How can a protein grip a surface where lysines and arginines sit among tyrosines and leucines? Charged groups need water or polar partners, while nonpolar ones favor burial, and a binder has to accommodate both. That is the problem posed by this site on a Type I restriction enzyme R protein N-terminal domain-containing protein from Bacteroidota.

Target sequence: MVLQPEEWVRQHCVQFLIHEKNYPTSLINVEKELKVNGLKKRYDIVVFNPDGSIHLIVECKAPQISIDQSTFDQIARYNLALNATYLMVTNGMNHYYCQMDFVGERYQFLKDIPDYTP

The binder is a 126-residue nanobody, starting from this sequence: EVQLVESGGGVVQPGGSLRLSCAASGFILSRSAMYWYRQAAGIERELIASIDSDGEALYVDSVKGRFTISRDNSENTMYLQMNSLRAEDTGLYYCAKDGPPITYNGELSLKTKPVWGQGTLVTVSS

Modelled complex:
């Protein structure tokens, strides 16, 4: 039985990061549990920097799910505690990216995410 | 106007249960992240649970396994089922919603005040 379209999206996103954006496989964690403001939350994909800080957080949605700005509001608010440089939401058909400004507690959309750089 | 009204608080013995309600008006609750906070005397409000627009419920360690957050979208209402209550659960319980992000110089600001209800008091005493 095909269980979840979201799992297909997660797998595709991992391959995208590795092959299109040169992300190191060893720094990519799937279904990673993190503590955010005391809450325990499992993220679809978390990519670390070598120093242990968070480079990117990805949330995956099923392909038929539309992604809009409100999808990012809560992810970005939680990220004030996690300090990931980039955020991504994808339904496998479309990839959407944000970059955080932690000093200003703001985020803005990006047209593309840069290749991985340590 | 966005409004949140909590109800369902009361006095209960340790080990007992209560169900809190948070009735929302002025917005669609199911399209927003919603939160439960509690405040004991002399302490800052503490976040204890959240539910996002996808229905994912998250908890702090001190309530996980005892409290369950849920919602009824047809009634635009969020709930907190509190089981196995302890004396340290005594406090004023608030539901909350983040304020909408504000565009600032091409960025979306997260520096917005939460919208709070007036709170409902839970007292756990023997």
């Amino acid at each position: 039985m095909v269980l979840q379209p979201e799992e297909w999206v997660r797998q595709h996103c991992v391959q995208f990061l590795i092959h299109e954006k040169n992300y190191p496989t060893s720094l990519i964690n799937v279904e990673k549990e993190l503590k955010v403001n005391g809450l325990k939350k499992r993220y679809d994909i978390v990519v670390f920097n070598p120093d242990g800080s968070i480079h990117l957080i990805v949330e995956c949605k099923a392909p038929q799910i539309s992604i809009d700005q409100s999808t990012f509001d809560q992810i970005a608010r939680y990220n004030l505690a996690l300090n990931a440089t980039y955020l991504m939401v994808t339904n496998g058909m479309n990839h959407y990216y944000c970059q955080m400004d932690f000093v200003g507690e703001r985020y803005q959309f990006l047209k593309d995410i840069p290749d991985y750089t340590p | 106007e966005v409004q949140l009204v909590e109800s369902g608080g009361g006095v209960v013995q340790p080990g007992g249960s209560l169900r809190l309600s948070c009735a929302a008006s002025g917005f669609i609750l199911s399209r927003s992240a919603m939160y439960w906070y509690r405040q004991a005397a002399g302490i800052e409000r503490e976040l204890i649970a959240s539910i996002d627009s996808d229905g994912e419920a998250l908890y702090v360690d001190s309530v996980k396994g005892r409290f369950t957050i849920s919602r009824d979208n047809s009634e635009n209402t969020m709930y907190l089922q509190m089981n196995s209550l302890r004396a340290e659960d005594t406090g004023l319980y608030y539901c909350a919603k983040d304020g909408p992000p504000i565009t600032y110089n091409g960025e979306l600001s997260l520096k917005t005040k939460p919208v709070w209800g007036q709170g409902t008091l839970v007292t756990v005493s023997s």

Numbering runs sequentially along each chain, without an antibody scheme. Each step is compared with the baseline, the best design so far. All structures and binding effects here are computed, and would take experiments to confirm.

## Step 1: Proline in CDR3

The binder's Asp98, in the CDR3 loop, lies against target Arg77 and forms a salt bridge with it. How would affinity compare after p.Asp98Pro?

It is predicted to be higher, and this variant becomes the baseline. Pro98 still touches Arg77, without the salt bridge. Proline restricts the backbone, so it may steady the loop enough to outweigh the lost charge pair.

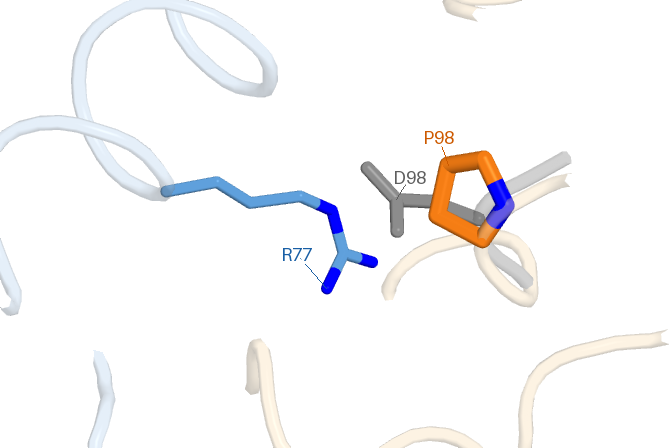
Binder replacement p.Asp98Pro, with the old side chain in gray, the new in orange and target Arg77 in blue. In every panel, a dashed line is a polar contact in that particular model; the text goes by what most predictions agree on, which may be fewer bonds.

## Step 2: Positions 50 and 98

Ser50 in CDR2 hydrogen-bonds to target Tyr78, while binder Pro98 rests on Arg77. Would p.Ser50Leu with p.Pro98Glu be a gain or a loss?

A large predicted loss, so the baseline stands. The model finds no reliable placement for the binder. Losing the serine hydroxyl or loosening the loop could each contribute.

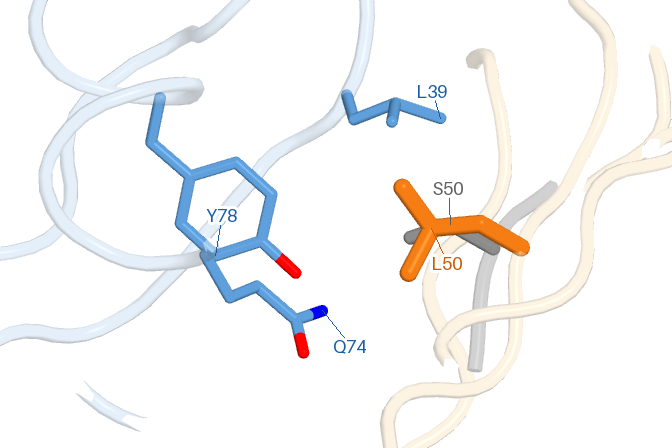
The p.Ser50Leu site with target Leu39, Gln74 and Tyr78.

## Step 3: Along a target strand

In CDR3, Glu107 touches target Arg106 and Gln108, forming a salt bridge with the arginine but sitting near negatively charged Asp101. Binder Leu108 contacts target Gln69, Tyr107 and Phe109. Do p.Glu107Val and p.Leu108Ile leave binding better or worse?

Better, by prediction, and both carry forward. Val107 still touches Arg106 and Gln108. Ile108 leaves Gln69 but retains both aromatic contacts and the backbone hydrogen bond to Tyr107, while binder Leu110 loses its packing against target Leu80 and Glu105. Relieved repulsion may help, as may the strand preference of beta-branched residues, but neither replacement can be credited separately.

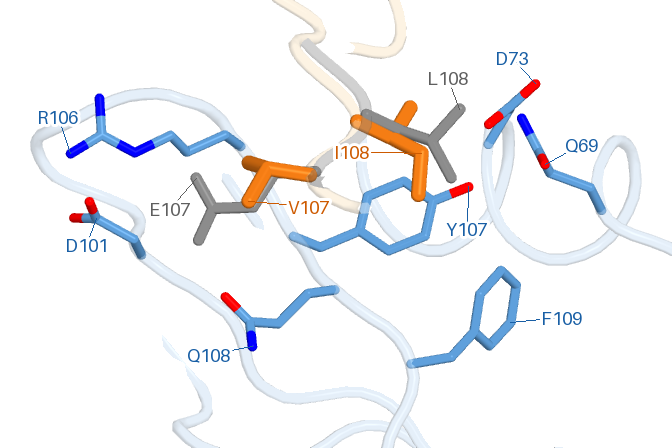
Replacements p.Glu107Val and p.Leu108Ile among target residues including Asp101, Arg106, Tyr107, Gln108 and Phe109.

## Step 4: Isoleucine at 107

Binder Val107 sits against target Arg106 and Gln108. Imagine a version differing only by p.Val107Ile: how would its affinity compare?

Predicted affinity is roughly unchanged, and valine stays. Ile107 touches Arg106 but not Gln108, so the extra carbon seems to add nothing useful.

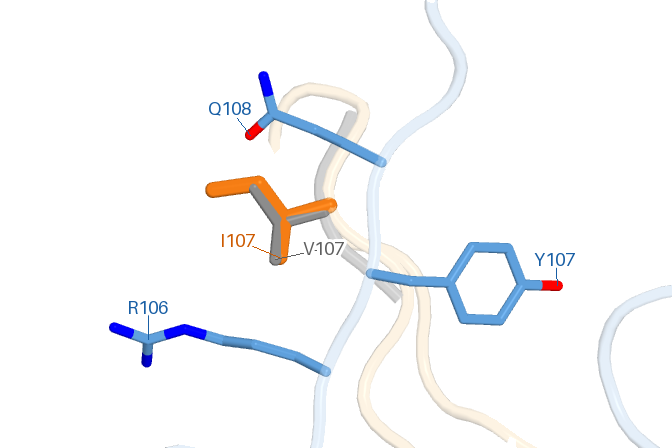
The p.Val107Ile site beside target Arg106, Tyr107 and Gln108.

## Step 5: Tyrosine at 110

Leu110 in CDR3 nestles between the target's helical Asp73, Ala76 and Arg77 and its strand residue Tyr107. Is p.Leu110Tyr a gain or a loss?

A large computed loss, so leucine remains. Tyr110 keeps the backbone hydrogen bonds to target Arg77 and Glu105, leaves Asp73, and adds packing against Leu80, Met100, Glu105 and Arg106. The cost may come from forcing a polar hydroxyl into a snug, partly nonpolar space.

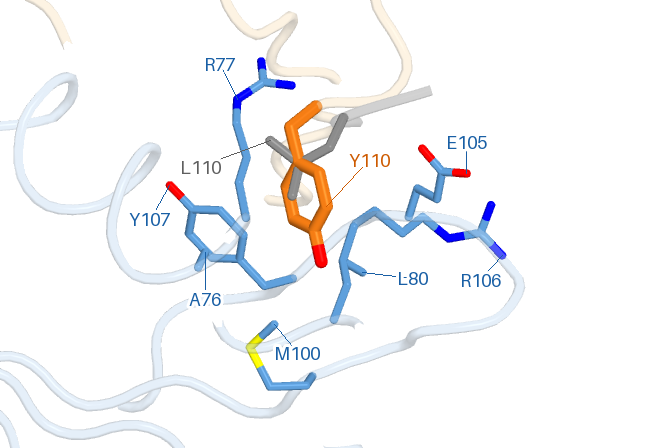
Replacement p.Leu110Tyr amid target residues including Ala76, Arg77, Leu80, Met100 and Tyr107.

## Step 6: Tyrosine at 109

The binder's Ser109 only grazes target Glu105 and Arg106. With p.Ser109Tyr, does the nanobody hold its target more tightly or less?

Neither: modelled binding is about equal, and serine stays. The ring lies against Arg106, but perhaps remains too exposed to contribute much.

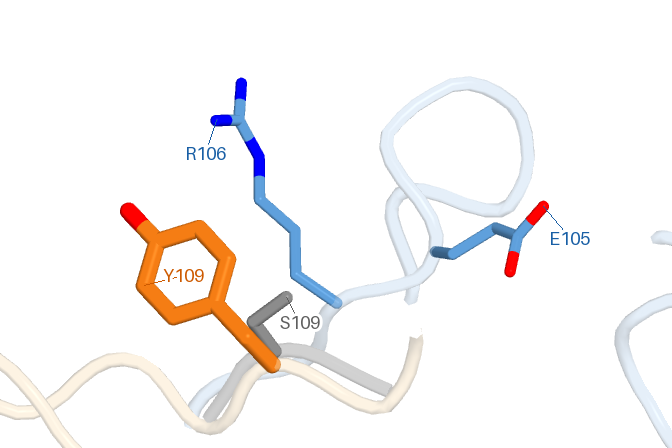
The p.Ser109Tyr site with target Glu105 and Arg106.

## Step 7: Isoleucine at 101

Pro101 in CDR3 rests on target Asp73. What happens to affinity with p.Pro101Ile?

Predicted affinity falls, and the baseline holds. Ile101 still touches Asp73, but binder Ser53 and Thr112 lose their hydrogen bonds to target Gln74 and Arg77, respectively. Binder Tyr35 gains one to Gln74, and Leu110 gains packing against target Leu80 and Glu105. These scattered shifts suggest that proline helps set the loop's shape.

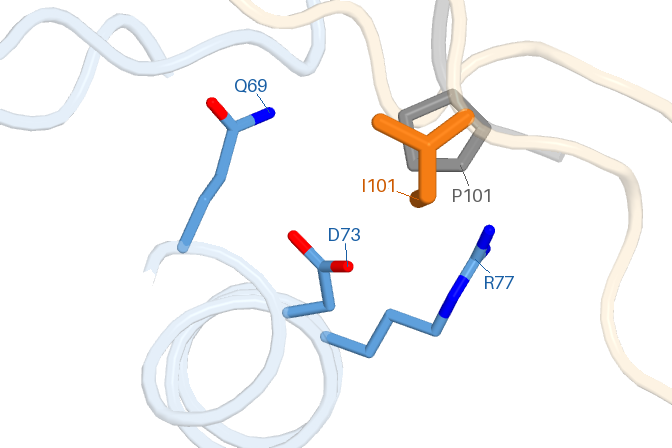
Replacement p.Pro101Ile near target Gln69, Asp73 and Arg77.

## Step 8: Positions 103 and 107

Binder Thr103 brushes target Gln69, and Val107 contacts target Arg106 and Gln108. Would p.Thr103Lys plus p.Val107Ile be a gain or a loss?

Neither, in the prediction, so the pair is set aside. Lys103 touches and hydrogen-bonds to Gln69, while Ile107 again loses Gln108. The new bond may simply replace one with water.

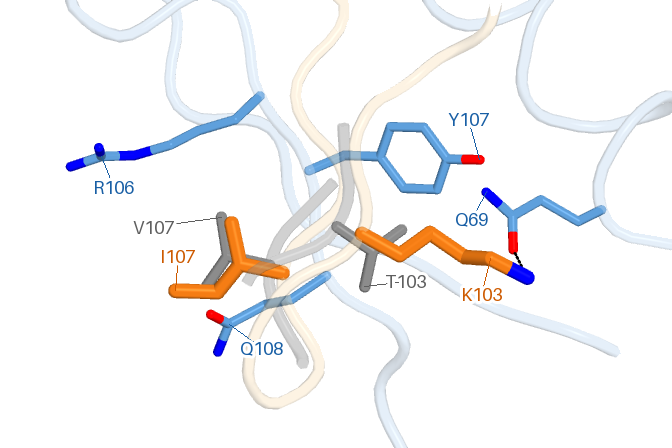
Replacements p.Thr103Lys and p.Val107Ile with target Gln69, Arg106, Tyr107 and Gln108.

## Step 9: Positions 33 and 107

Ala33 in CDR1 touches target Gln74, while binder Val107 meets Arg106 and Gln108. Is binding better or worse with p.Ala33Lys and p.Val107Ile?

It is predicted to be worse, and neither is kept. Lys33 trades Gln74 for packing and a hydrogen bond with target Tyr78, binder Asp52 engages both those residues, and Ile107 loses Gln108. Since p.Val107Ile alone looks neutral, suspicion falls on lysine, whose charge may be unwelcome near target Arg77.

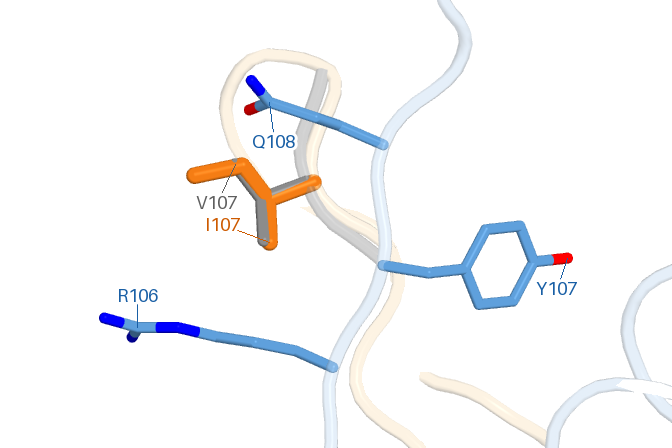
The p.Val107Ile half of the pair, with target Arg106, Tyr107 and Gln108.

## Step 10: Arginine at 53

Ser53 in CDR2 hydrogen-bonds to target Gln74 through backbone and side chain. How would a version carrying p.Ser53Arg compare?

Its computed affinity is comparable, so serine remains. Arg53 instead forms a salt bridge with target Asp68 and a hydrogen bond with Ser70, while binder Tyr35 picks up Gln74. It looks like an even exchange of polar partners.

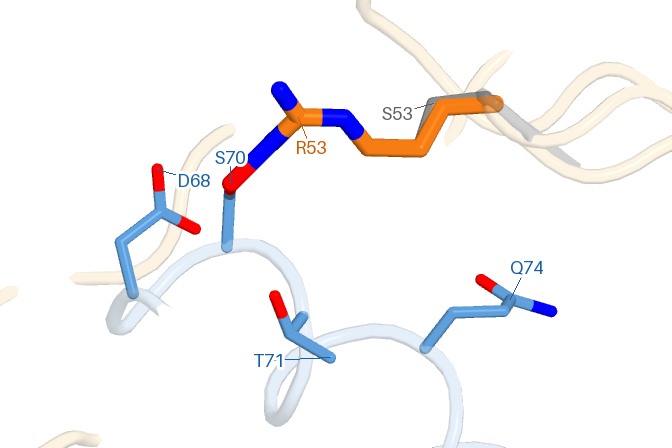
Replacement p.Ser53Arg with target Asp68, Ser70, Thr71 and Gln74.

## Step 11: Glutamine at 52

The binder's Asp52 scarcely reaches target Gln74. Does p.Asp52Gln bring a gain or a loss?

Neither is predicted, and the baseline stands. The longer, neutral Gln52 leans on target Tyr78, apparently too lightly to matter.

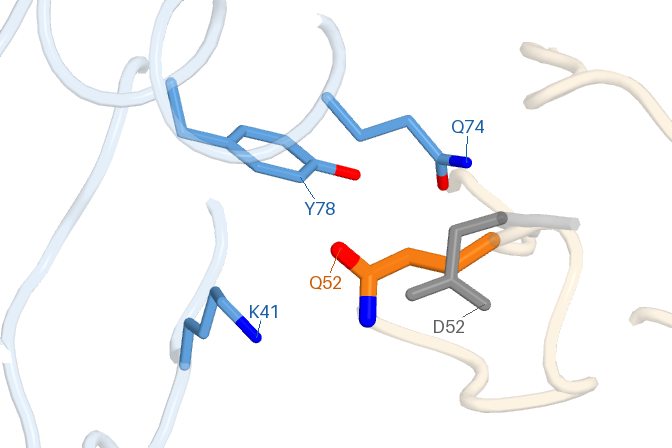
The p.Asp52Gln site near target Lys41, Gln74 and Tyr78.

## Step 12: Phenylalanine at 110

Binder Leu110 contacts target Asp73, Ala76, Arg77 and Tyr107. Does p.Leu110Phe leave binding better or worse?

Modelled binding is about equal, and leucine stays. Phe110 touches the same target residues as Tyr110. Binder Ile108 regains target Gln69, but Ser53 loses its backbone bond to target Gln74, and Thr112 its bond to target Arg77. A ring seems to fit, which points to the hydroxyl as tyrosine's problem.

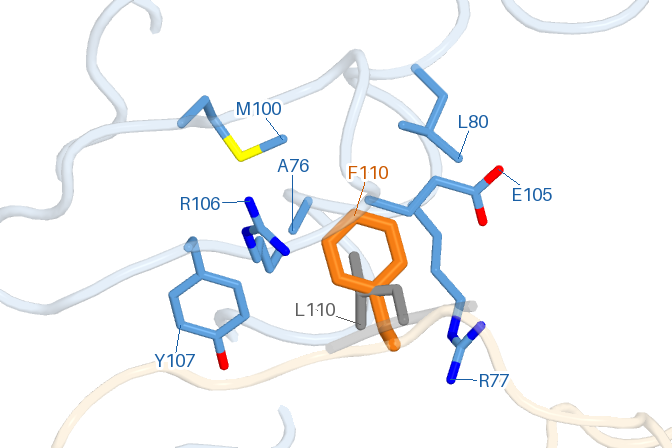
Replacement p.Leu110Phe amid target residues including Ala76, Arg77, Leu80, Met100 and Tyr107.

## Step 13: Positions 107 and 110

Binder Val107 covers target Arg106 and Gln108, and Leu110 sits between the target's helix and Tyr107. Imagine p.Val107Ser together with p.Leu110Asp: where would affinity land?

Far lower, by prediction, so both are dropped. No trustworthy bound arrangement emerges from which to read contacts. Burying aspartate in leucine's place is plausibly expensive, though serine may share the blame.

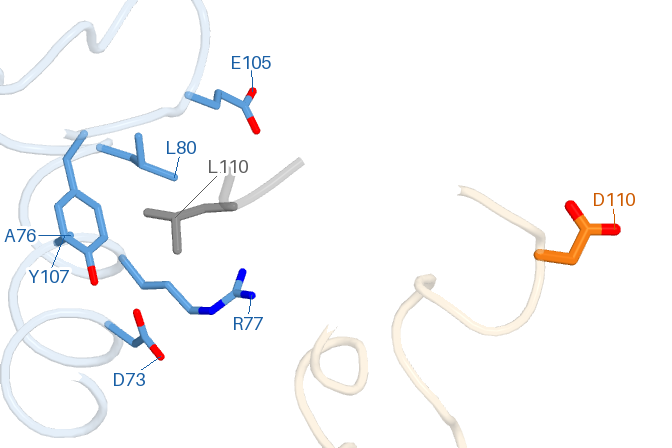
Replacement p.Leu110Asp laid onto the baseline's pose, with target Asp73, Ala76, Arg77, Leu80, Glu105 and Tyr107.

## Step 14: Positions 109 and 112

In CDR3, Ser109 skims target Glu105 and Arg106, and Thr112 hydrogen-bonds to target Arg77. Would p.Ser109Asn with p.Thr112Trp be a gain or a loss?

A large predicted loss, leaving the baseline unchanged. Asn109 meets Arg106, and Trp112 touches Arg77 without the hydrogen bond. Binder Ser53 loses its bonds to target Gln74, although Asp52 and Ile108 gain contact with target Gln74 and Gln69, respectively. The lost polar bonds may explain the result, but either replacement could contribute.

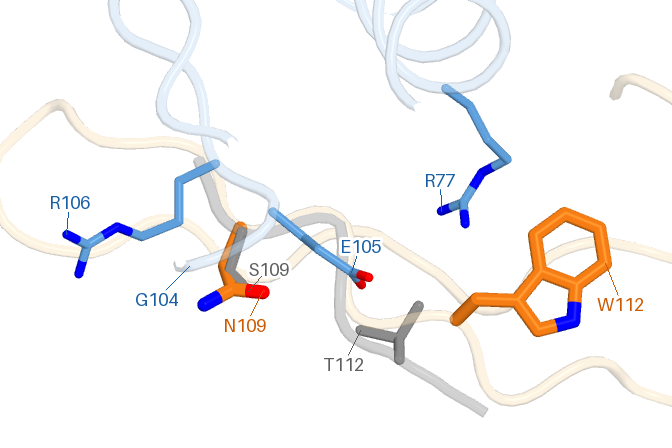
Replacements p.Ser109Asn and p.Thr112Trp with target Arg77, Gly104, Glu105 and Arg106.

## Step 15: Leucine at 33

The binder's Ala33 reaches only Gln74 on the target. Is binding better or worse after p.Ala33Leu?

Better, in the model, and Leu33 joins the baseline. It spans target Gln74, Arg77 and Tyr78, while binder Leu110 regains target Leu80. Leucine probably fills space that alanine leaves open, without bringing lysine's charge.

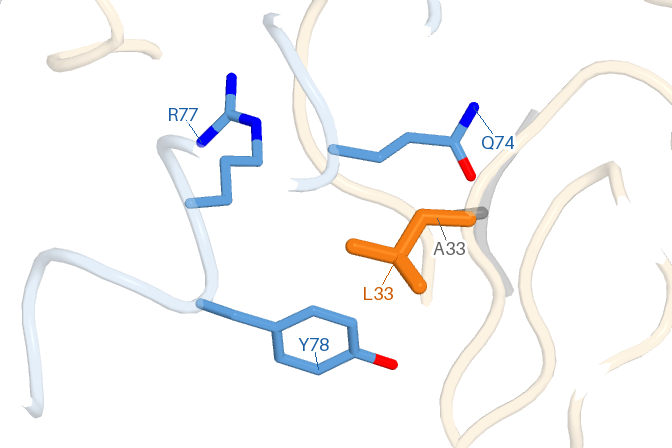
The p.Ala33Leu site with target Gln74, Arg77 and Tyr78.

## Step 16: Tryptophan at 112

Binder Thr112 still hydrogen-bonds to target Arg77. How would affinity compare with p.Thr112Trp alone?

It is predicted to be lower, so threonine stays. Trp112 finds no lasting contact with the target, though binder Lys111 now touches target Gly104. A small hydrogen-bonding partner seems to suit Arg77 better than a bulky ring does.

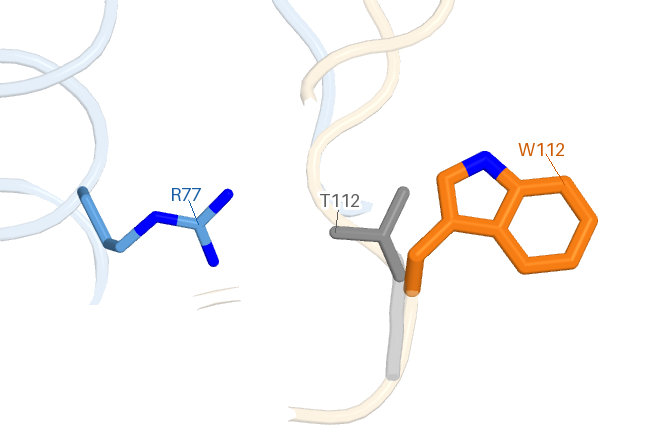
Replacement p.Thr112Trp with target Arg77.

## What this target wants

The best design is the one from step 15, combining p.Ala33Leu, p.Asp98Pro, p.Glu107Val and p.Leu108Ile. It is predicted to bind far better than the start, with a confidently modelled interface.

Final sequence: EVQLVESGGGVVQPGGSLRLSCAASGFILSRSLMYWYRQAAGIERELIASIDSDGEALYVDSVKGRFTISRDNSENTMYLQMNSLRAEDTGLYYCAKPGPPITYNGVISLKTKPVWGQGTLVTVSS

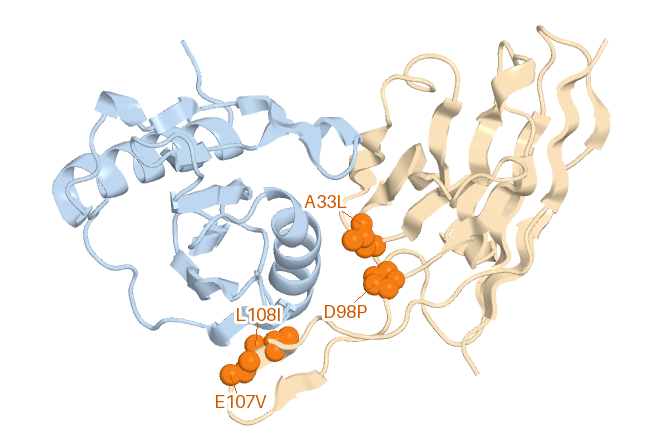
The final complex, with the target pale blue, the binder pale orange and side chains that differ from the start as orange spheres.

The predictions favor a binder that surrounds target Arg77, with packing from Leu33, Pro98 and Leu110 and hydrogen bonds from Thr112 and the backbones of Gly99 and Leu110. They favor prolines at binder positions 98 and 101, and the beta-branched pair Val107 and Ile108 along the target's strand. Position 110 suits a nonpolar side chain, either leucine or phenylalanine.

Elsewhere, binder Ser50 and Ser53 hydrogen-bond to target Tyr78 and Gln74. Binder Asp54, Glu56 and Asp61 pair with target lysines, and Leu47, Leu58 and Val60 cover target Leu39, though no step tests these acidic and nonpolar groups.

The predictions argue against tyrosine at binder position 110, isoleucine at 101 and tryptophan at 112, and less directly against lysine at 33 or aspartate at 110. Extra contacts from positions 52, 103 and 109 bring no clear benefit. Above all, the models favor close nonpolar packing that leaves the hydrogen bonds to Arg77 intact.